Antibody Fv variants against a Rothia chemotaxis protein

Target sequence: MSNPVDSRQTVYGIPENIAYVHSEEFAKYSPTATYLANLANGELSVLQDSASIIWSIFEDPMSLQDAIDVLCEMYEQPIETMGPQIEGFIPELLSKGLLEAR

Starting Fv: VH: QVQLQQSGPRLVRPSQTLSLTCAISGDSIKRTLKEWSWIRQSPSRGLEWLGRTSYRSRWYDDYAVSVKSRITVNPDTSRNQFTLQLNSVTPEDTALYYCARSLKRVRPKRGMFRYWGQGTLVTVSS VL: QSALTQPASVSGSPGQSITISCTGTSSDVGRLYGISWYQQHPDKAPKVLLYEVGRRRSGVSSRFSGSKSGNTASLTISGLQAEDQADYHCSSLDDDDRVVFGGGTKLTVL

Folding the sequences together gives this model.
């Protein structure tokens, strides 16, 4: 089993079969969210709040380490605090087919 | 701590090329989603974004329409710095020049400049 | 002329509230994408106060707030203090992600 440090060099991107729209496209009053559809199987998903933002960072494919650095600066949080939280979220996104290793 | 240190000449003659350097410490120019810009300021035009360079699998450059034909922003990864070259300058290019760093985020879109260099006043005259 | 229009100057007395407007004057800037506000004291580089409309950078007083309606963003400073005397700049992105600054507003505290 690789440790979390080794996995942070993996590049992630959004699978081609995922269609999505961000809540900002609907109205200025919408809560932060992303509405997703898996075009291969028809499954619908909603990511809310920070989950929406974290997922969307990978619209530009990048390593997990780079994503953590950017997100921690954006939220003004220490890497030691927020990094593990972001890293722990990745398996859920992978299992739902919302993210893929590249 | 991220710091941006500028250098370059303060006097440039008309028709020549203005060249400035911004050295980066506490960060790396070759980091995804970090954008490295040049911005200038004059009494008549206020703050004016000139252009940027950023790395995302390859280098991308974006320039303000007003200077697009005359500007180049060059990264130098070995020295961890980037330069401004502005060709064919006129007295209207006299300004206080800043380098600055922003985070790119596609949602919502951003241009927030968190770190700035100290500024370099460049005078264009004969 | 900038595609983001700000008043050239604004003034107020200590303790009052003031508002500085920033209006997009073209179709590709009027959405005010990535609207942010910078404070600039004399001989200093600009310092970001607000980004994403009303999000304050860490360490910025809650006296500073931001809003957006249609093509106009507003910076409001409540409880005006002498150190608030500075130049204020708004900034946005156009449709091609190029950065646009407003013309700047000189705030005088009387």
């Amino acid at each position: 089993m690789s440790n979390p440090v080794d996995s942070r060099q993996t590049v992630y991107g959004i699978p081609e079969n995922i269609a999505y729209v961000h809540s900002e496209e609907f109205a200025k009053y919408s809560p932060t969210a992303t509405y997703l559809a898996n075009l291969a199987n028809g499954e619908l998903s909603v990511l809310q709040d920070s989950a929406s933002i974290i997922w969307s960072i990978f619209e530009d494919p990048m390593s997990l380490q780079d994503a953590i650095d950017v997100l921690c600066e954006m939220y003004e949080q220490p890497i030691e605090t927020m990094g593990p939280q972001i890293e722990g979220f990745i398996p859920e996104l992978l299992s739902k087919g919302l993210l893929e290793a590249r | 701590q991220v710091q941006l240190q500028q250098s370059g000449p303060r006097l440039v003659r008309p028709s020549q090329t203005l060249s400035l350097t911004c050295a980066i410490s506490g960060d790396s120019i070759k980091r995804t989603l970090k954008e490295w810009s040049w911005i200038r300021q004059s009494p008549s035009r206020g703050l004016e974004w000139l252009g940027r360079t950023s790395y995302r699998s390859r280098w991308y450059d974006d320039y303000a329409v007003s200077v697009k034909s005359r500007i180049t922003v060059n990264p130098d990864t070995s020295r961890n710095q980037f330069t401004l070259q502005l060709n064919s300058v006129t007295p209207e290019d006299t300004a206080l020049y800043y380098c600055a760093r922003s985070l790119k985020r596609v949602r919502p879109k951003r241009g927030m400049f968190r770190y700035w260099g100290q500024g370099t006043l460049v005078t264009v005259s004969s | 002329q900038s595609a983001l229009t700000q008043p050239a100057s604004v003034s107020g007395s200590p303790g009052q509230s003031i508002t500085i407007s920033c209006t997009g004057t073209s179709s590709d800037v009027g959405r005010l994408y990535g609207i942010s506000w910078y404070q600039q004291h004399p001989d200093k580089a600009p310092k970001v106060l607000l980004y994403e409309v009303g999000r304050r950078r860490s360490g910025v007083s809650s006296r500073f707030s931001g809003s957006k309606s249609g093509n106009t963003a507003s910076l409001t400073i409540s409880g005006l203090q002498a150190e608030d005397q500075a130049d204020y700049h708004c900034s946005s992105l156009d449709d091609d992600d190029r950065v646009v600054f407003g013309g700047g507003t000189k705030l005088t505290v009387l």

The target was a chemotaxis protein from Rothia, or possibly one domain of it. Residues are numbered sequentially along each chain shown, not by an antibody scheme. All structures and binding effects described here were computed, and none was measured.

The site was largely helical, with nonpolar target residues (Ile53, Ile57, Met62, Val70 and Met74) alongside acidic ones (Glu24, Asp66, Asp69, Glu73 and Glu76). In the starting model, heavy-chain CDR-H1 placed Thr32 and Leu33 against the nonpolar surface and paired its Arg31 with target Asp66 and Asp69. The arginine-rich CDR-H3 covered target Glu73 and Met74 and reached across to target His22 and Glu24, while light-chain Ser58 met target Glu76. Each variant was made from, and compared with, the best design at that point, called the template.

Light-chain Arg98His left computed binding about where it was. Neither the arginine nor the histidine at this CDR-L3 position kept up a contact with the target. Shortening the side chain and removing most of its charge therefore had no evident interaction to disturb, and the starting design remained the template.

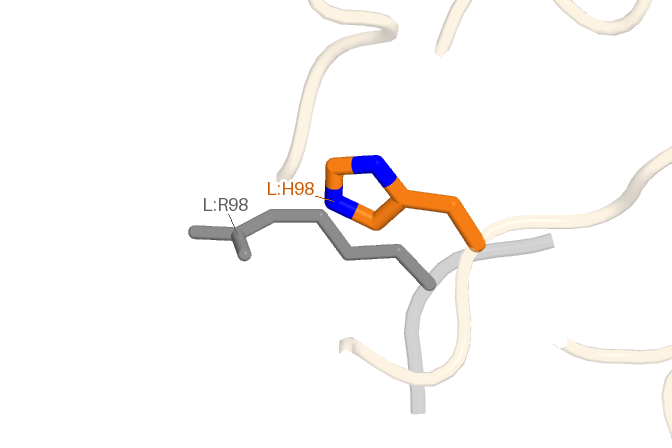
Light-chain Arg98His, with the old side chain in gray and the new one in orange; target residues, blue in these close-ups, are here too distant to be drawn. Throughout, dashed lines are the polar contacts of just the one model drawn; the description keeps to bonds found in a majority of the models.

Heavy-chain Lys34Glu was predicted to bind more weakly and was set aside. The CDR-H1 lysine had only grazed target Glu73, and the variant could not be placed on the target with confidence, so the glutamate's contacts are unknown. A plausible reading is that reversing the charge beside an acidic surface turned a loose attraction into repulsion.

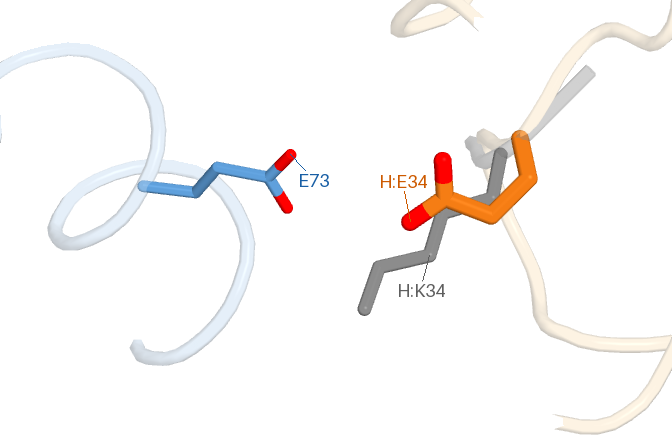
Heavy-chain Lys34Glu beside target Glu73.

With heavy-chain Leu103Lys, computed binding went down, and the leucine stayed. This CDR-H3 residue had rested against target Glu73. A lysine might seem a natural partner for a glutamate, but the variant yielded no reliable binding arrangement. Glutamate also has a short hydrocarbon stem, and a branched, nonpolar side chain may have suited that surface better than a flexible, charged one.

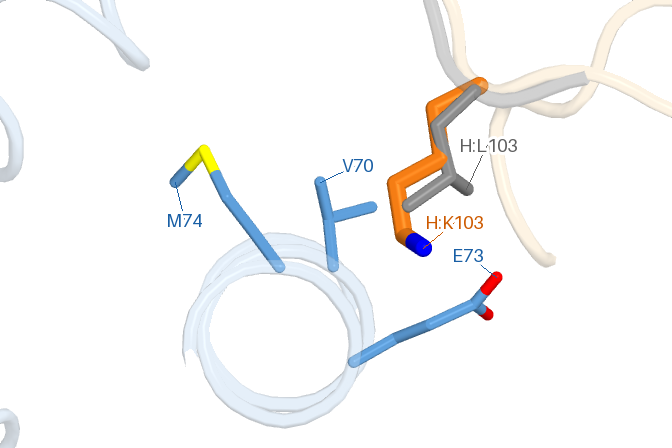
Heavy-chain Leu103Lys laid onto the template's pose, with target Val70, Glu73 and Met74.

Heavy-chain Thr32Gly was expected to help, and this variant became the template. The threonine in CDR-H1 had lain against target Met62, whereas the glycine made only a glancing contact with target Val70. The contacts alone did not explain the gain. Glycine takes up less room and allows backbone angles that threonine disfavors, so the loop may have settled more easily against the target.

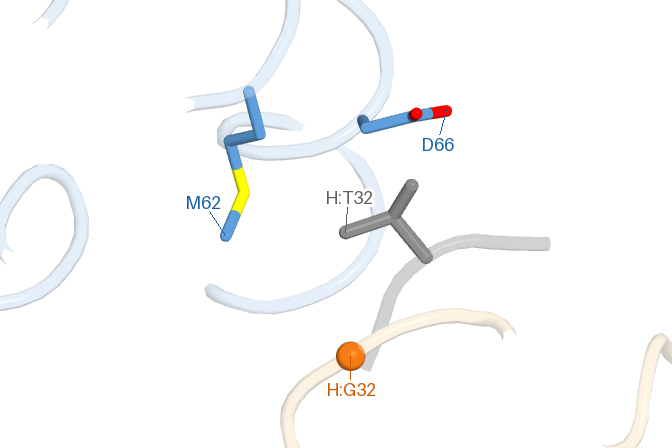
Heavy-chain Thr32Gly with target Met62 and Asp66.

Heavy-chain Arg114Asn lowered computed binding and was not kept. In the template, this CDR-H3 arginine lay along target Glu73, hydrogen-bonded to its backbone and formed salt bridges with target Glu73 and Glu76. The asparagine managed only hydrogen bonding to Glu73. A short, neutral amide probably lacked both the reach and the charge to serve these neighboring acids.

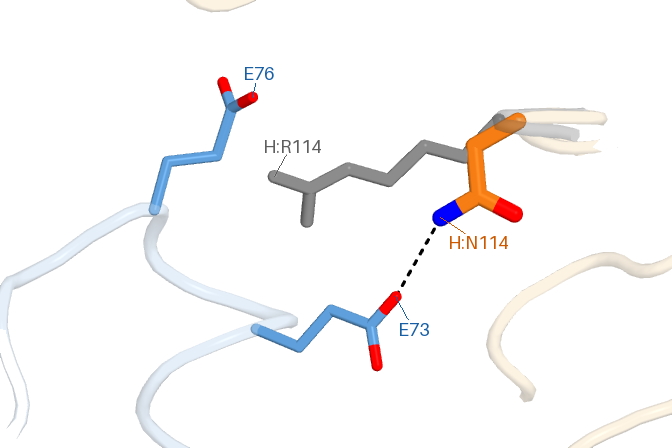
Heavy-chain Arg114Asn with target Glu73 and Glu76.

Heavy-chain Arg107Phe was predicted to bind about as well as the template, which stayed as it was. The CDR-H3 arginine had hydrogen-bonded to target His22, Thr34, Ser52 and Ser56 and to the backbone of target Ala33. It had also pressed against target His22 and Glu24, forming a salt bridge with the latter. Phenylalanine instead lay against target His22, Thr32 and Ser56, with a backbone hydrogen bond to Ser56. Packing by a large, flat ring apparently made up for the loss of an extensive polar network.

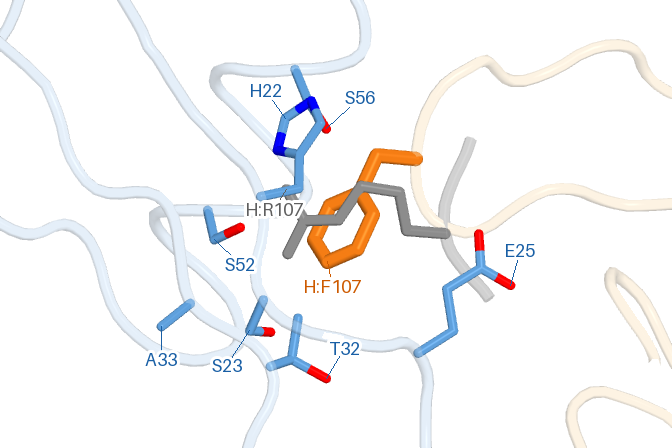
Heavy-chain Arg107Phe among target residues including His22, Thr32, Ala33, Ser52 and Ser56.

Light-chain Asp94Gln made no appreciable difference to computed binding and was not adopted. This CDR-L3 position had no persistent contact with the target as either aspartate or glutamine. Removing a negative charge might be thought useful against an acidic target, but here it brought no visible benefit.

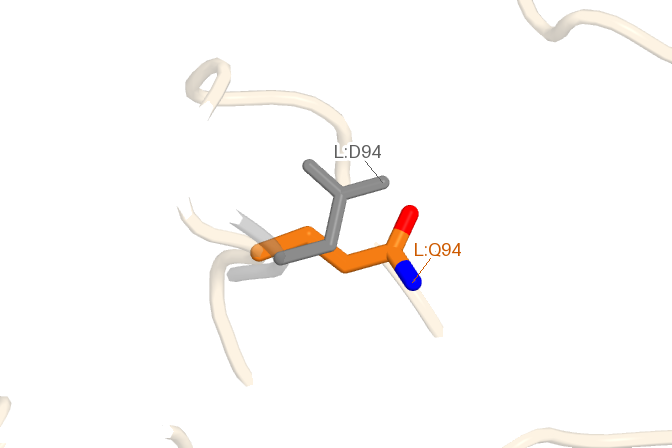
Light-chain Asp94Gln, with the old binder laid onto the new pose and no target residue near enough to draw.

Light-chain Asp94Tyr was predicted to bind more tightly and was carried forward alongside heavy-chain Thr32Gly. Like the aspartate, the tyrosine formed no lasting contact with the target, so the contacts left this result unexplained. Loss of the charge was unlikely to be the whole reason, since glutamine had removed it too. An indirect effect of the ring on the antibody's own loops was possible but not demonstrated.

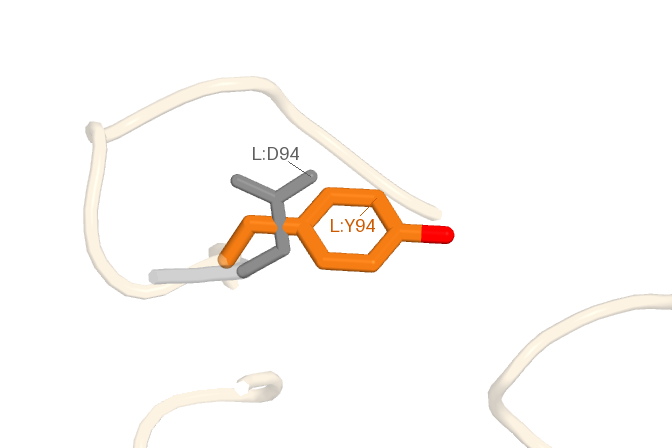
Light-chain Asp94Tyr, with the old binder superposed on the new pose and no target residue within drawing range.

Heavy-chain Arg107Ser sent computed binding sharply down, and the arginine was retained. It had hydrogen-bonded to target His22, Thr34, Ser52 and Ser56, packed against target His22, Glu24 and Ile53, and paired its charge with Glu24. Serine held on to none of these, and the Fv shifted on the target. Heavy-chain Arg56 moved from target Asp60 to target His22, heavy-chain Arg31 took over from Leu33 against target Met62, and heavy-chain Lys109 left target Tyr75. Taken with the tolerated phenylalanine, this suggested that the position needed a side chain large enough to reach the surface around target His22, whether or not it was charged.

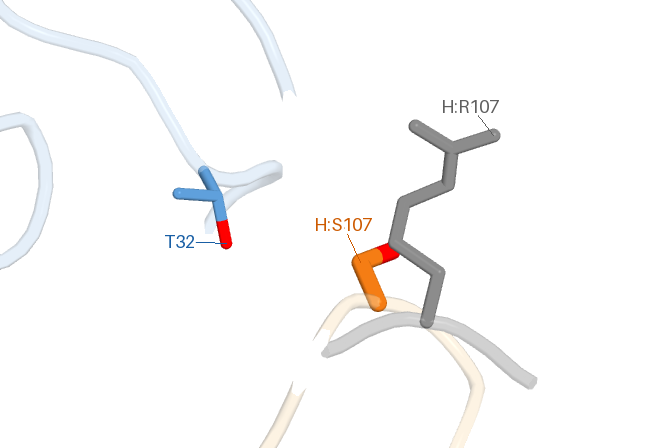
Heavy-chain Arg107Ser near target Thr32, with the old binder laid onto the new pose.

Heavy-chain Leu33Phe was expected to hurt badly and was dropped. In CDR-H1, leucine and phenylalanine touched the same nonpolar target residues, Ile57, Met62 and Val70. The differences appeared elsewhere: heavy-chain Arg107 lost its hydrogen bond to target Ser56 and heavy-chain Arg114 its salt bridge to target Glu76, while light-chain Tyr51 gained a hydrogen bond to that glutamate. The larger, more rigid ring may have fitted the patch only at the cost of disturbing other parts of the interface.

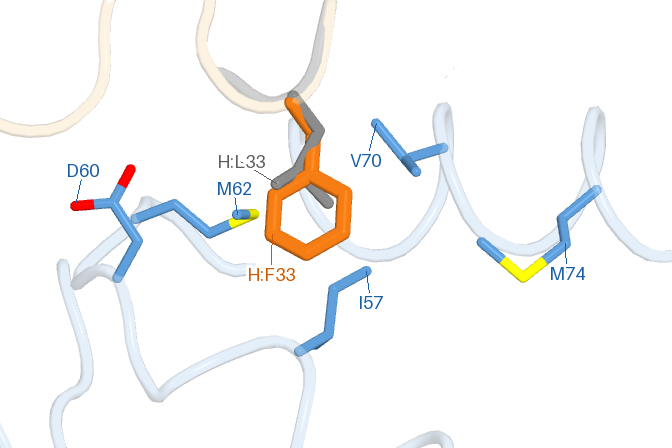
Heavy-chain Leu33Phe with target Ile57, Asp60, Met62, Val70 and Met74.

The light-chain Arg31Lys variant was predicted to bind more weakly, so the template was unchanged. The CDR-L1 arginine had just brushed target Tyr29, and the lysine found no regular partner. Heavy-chain Lys109 lost its contact with target Tyr75, although heavy-chain Val106 gained one with target Ser56 and light-chain Tyr51 hydrogen-bonded to target Glu76. Since the charge was conserved, arginine's length or flat end group may have mattered, but these mixed changes gave no clear cause.

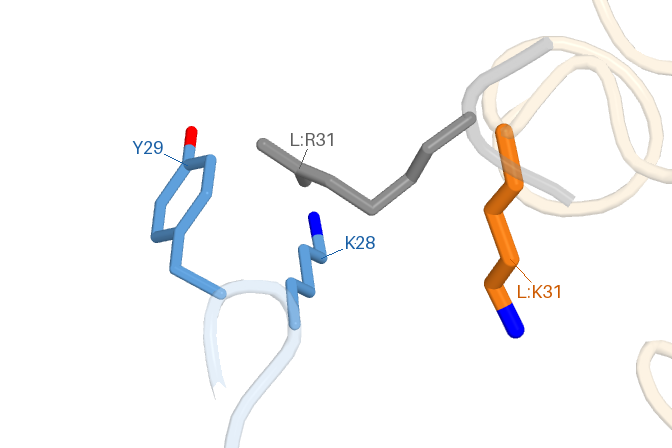
Light-chain Arg31Lys beside target Lys28 and Tyr29.

Computed binding fell steeply with heavy-chain Leu103Gln, which was rejected. In this template the leucine sat against target Glu73 and Met74. Glutamine exchanged that packing for a hydrogen bond to the backbone of target Val70. Contacts were also lost between heavy-chain Arg107 and target Ile53, and between light-chain Tyr51 and target Glu76. An amide must shed water to enter an interface, and the new hydrogen bond probably did not repay that cost and the lost nonpolar contact.

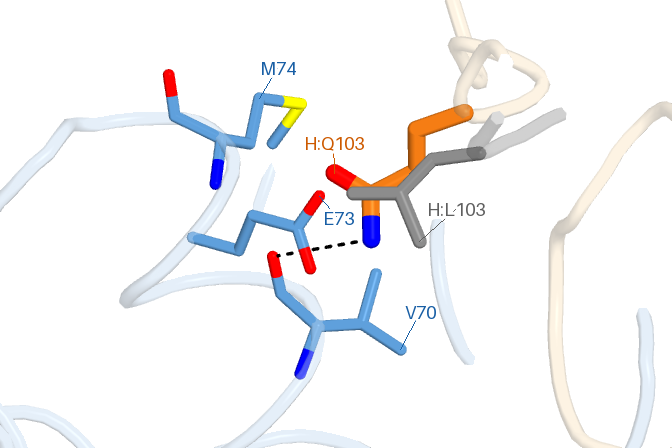
Heavy-chain Leu103Gln with target Val70, Glu73 and Met74.

Heavy-chain Leu103Lys, tried again on the template carrying heavy-chain Gly32 and light-chain Tyr94, was predicted to bind far more weakly and was again discarded. Where leucine had covered target Glu73 and Met74, the lysine variant gave no trustworthy model from which to read contacts. Both lysine results and the glutamine result pointed to a preference for a nonpolar side chain here, despite the nearby acids.

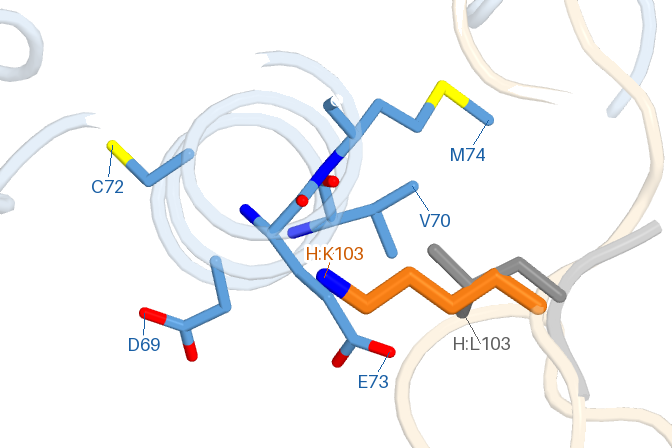
Heavy-chain Leu103Lys laid onto the template's pose, with target Asp69, Val70, Cys72, Glu73 and Met74.

Heavy-chain Arg31Phe was expected to hurt and was not taken up. The CDR-H1 arginine had formed salt bridges with target Asp66 and Asp69, which lie about a helical turn apart. Phenylalanine made contact with target Met62, Asp66 and Val70, but offered nothing to balance the acids. Unlike at heavy-chain position 107, aromatic packing did not seem to compensate for the lost charge pairing.

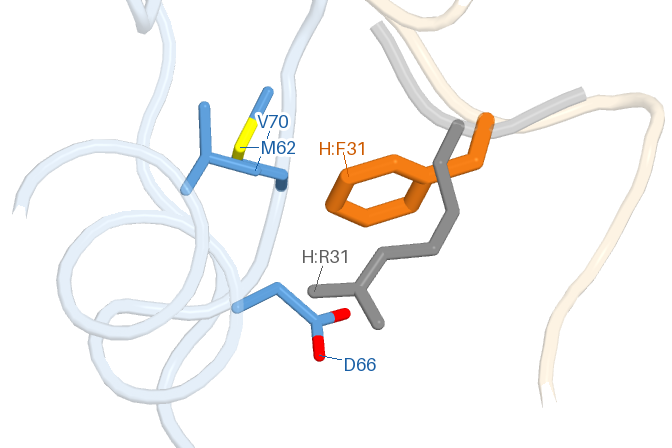
Heavy-chain Arg31Phe with target Met62, Asp66 and Val70, the old binder laid onto the new pose.

With heavy-chain Pro108Tyr, computed binding went up, and the substitution joined the template. The CDR-H3 proline had touched target Thr32 and Ile53, while the tyrosine kept Ile53 and reached target Pro31. Its heavy-chain neighbors Val106 and Arg107 also came to rest against target Ser56. The gain may have come from the ring spanning a target loop and helix, from releasing proline's constraint on the backbone, or from both.

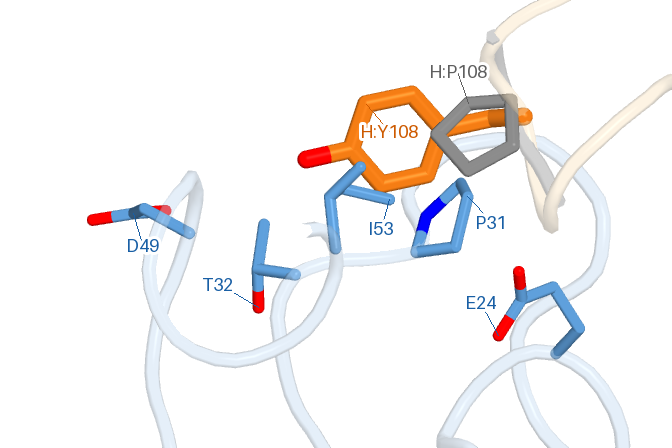
Heavy-chain Pro108Tyr with target Glu24, Pro31, Thr32, Asp49 and Ile53.

Light-chain Arg55Ser had essentially no effect on predicted binding, and the template stood. The CDR-L2 arginine had made only marginal contact with target Tyr75, and the serine made none that persisted. A close approach between the like charges of light-chain Arg31 and target Lys28 also disappeared, with no net benefit. The position appeared to lie at the rim of the interface.

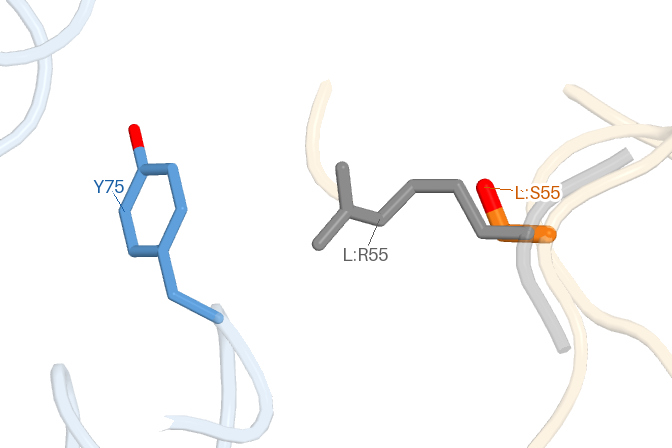
Light-chain Arg55Ser near target Tyr75.

Heavy-chain Arg114His caused a large drop in computed binding and was left out. The arginine had lain against target Glu73 and formed a salt bridge with target Glu76, whereas histidine scarcely reached Glu73. Elsewhere, heavy-chain Tyr108 slipped from target Pro31 to Thr32, heavy-chain Leu33 lost target Asp60, and light-chain Arg31 no longer sat close to target Lys28. Histidine is shorter than arginine and mostly uncharged at neutral pH, so, as with asparagine, the likely shortcoming was the lack of a long, positive side chain.

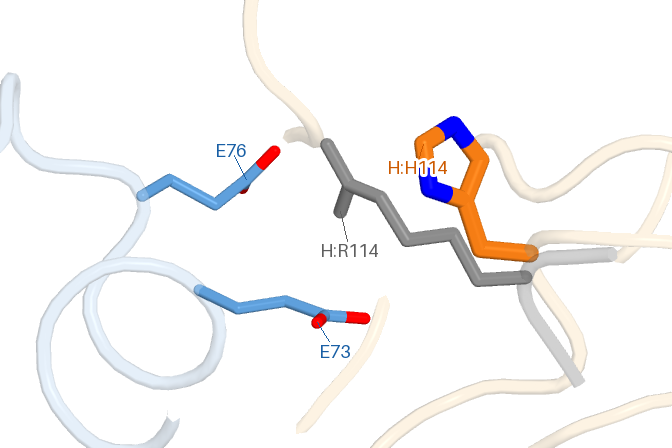
Heavy-chain Arg114His with target Glu73 and Glu76.

Light-chain Arg55Leu was predicted to bind much like the template and did not replace it. The arginine's faint contact with target Tyr75 was lost, and leucine established nothing in its place. With a small polar residue and a larger nonpolar one both tolerated, this side chain seemed to contribute little.

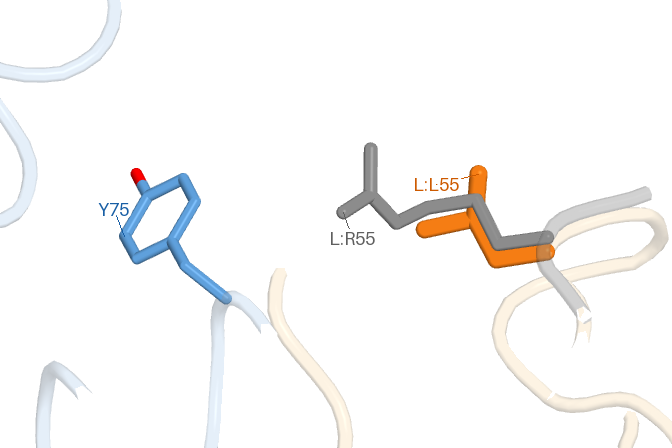
Light-chain Arg55Leu near target Tyr75.

The best design overall combined heavy-chain Thr32Gly/Pro108Tyr with light-chain Asp94Tyr. It was predicted to bind far more tightly than the starting Fv, and its interface was modelled with confidence.

Final Fv: VH: QVQLQQSGPRLVRPSQTLSLTCAISGDSIKRGLKEWSWIRQSPSRGLEWLGRTSYRSRWYDDYAVSVKSRITVNPDTSRNQFTLQLNSVTPEDTALYYCARSLKRVRYKRGMFRYWGQGTLVTVSS VL: QSALTQPASVSGSPGQSITISCTGTSSDVGRLYGISWYQQHPDKAPKVLLYEVGRRRSGVSSRFSGSKSGNTASLTISGLQAEDQADYHCSSLYDDDRVVFGGGTKLTVL

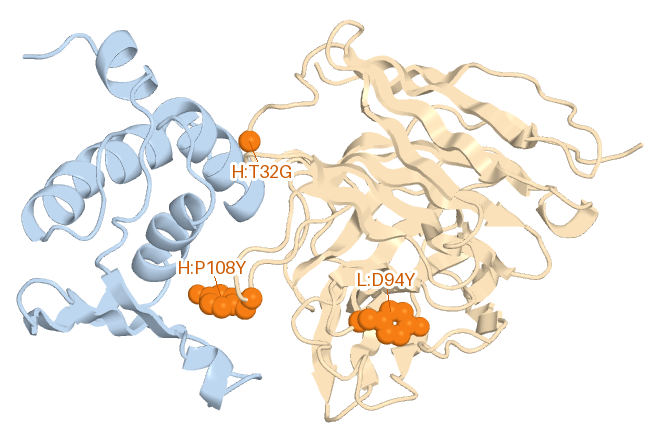
The whole final complex, with the target in pale blue, the binder in pale orange and the side chains that differ from the start as orange spheres.

Against this target, the predictions favored an interface carried mainly by CDR-H1 and CDR-H3, with long, positive side chains facing the acids. Heavy-chain Arg31 paired with target Asp66 and Asp69, and heavy-chain Arg114 engaged target Glu73 and Glu76. Heavy-chain Arg56 and Arg101 added salt bridges to target Asp60 and Glu73, respectively, though neither was varied. Leucine was preferred at heavy-chain position 33, by target Met62, and at heavy-chain position 103, over target Glu73 and Met74. Heavy-chain position 107 called for a large side chain near target His22, either arginine or phenylalanine. The models also favored tyrosine at heavy-chain position 108, against target Pro31 and Ile53, and, for less evident reasons, glycine at heavy-chain position 32 and tyrosine at light-chain position 94.

On the heavy chain, the predictions argued against trading Arg31 for phenylalanine or Arg114 for a shorter, neutral residue, enlarging Leu33 to a ring, making position 34 acidic, putting a polar or charged residue at 103, and shrinking 107 to serine. On the light chain, they preferred arginine to lysine at position 31 and were indifferent to the substitutions tried at 55 and 98.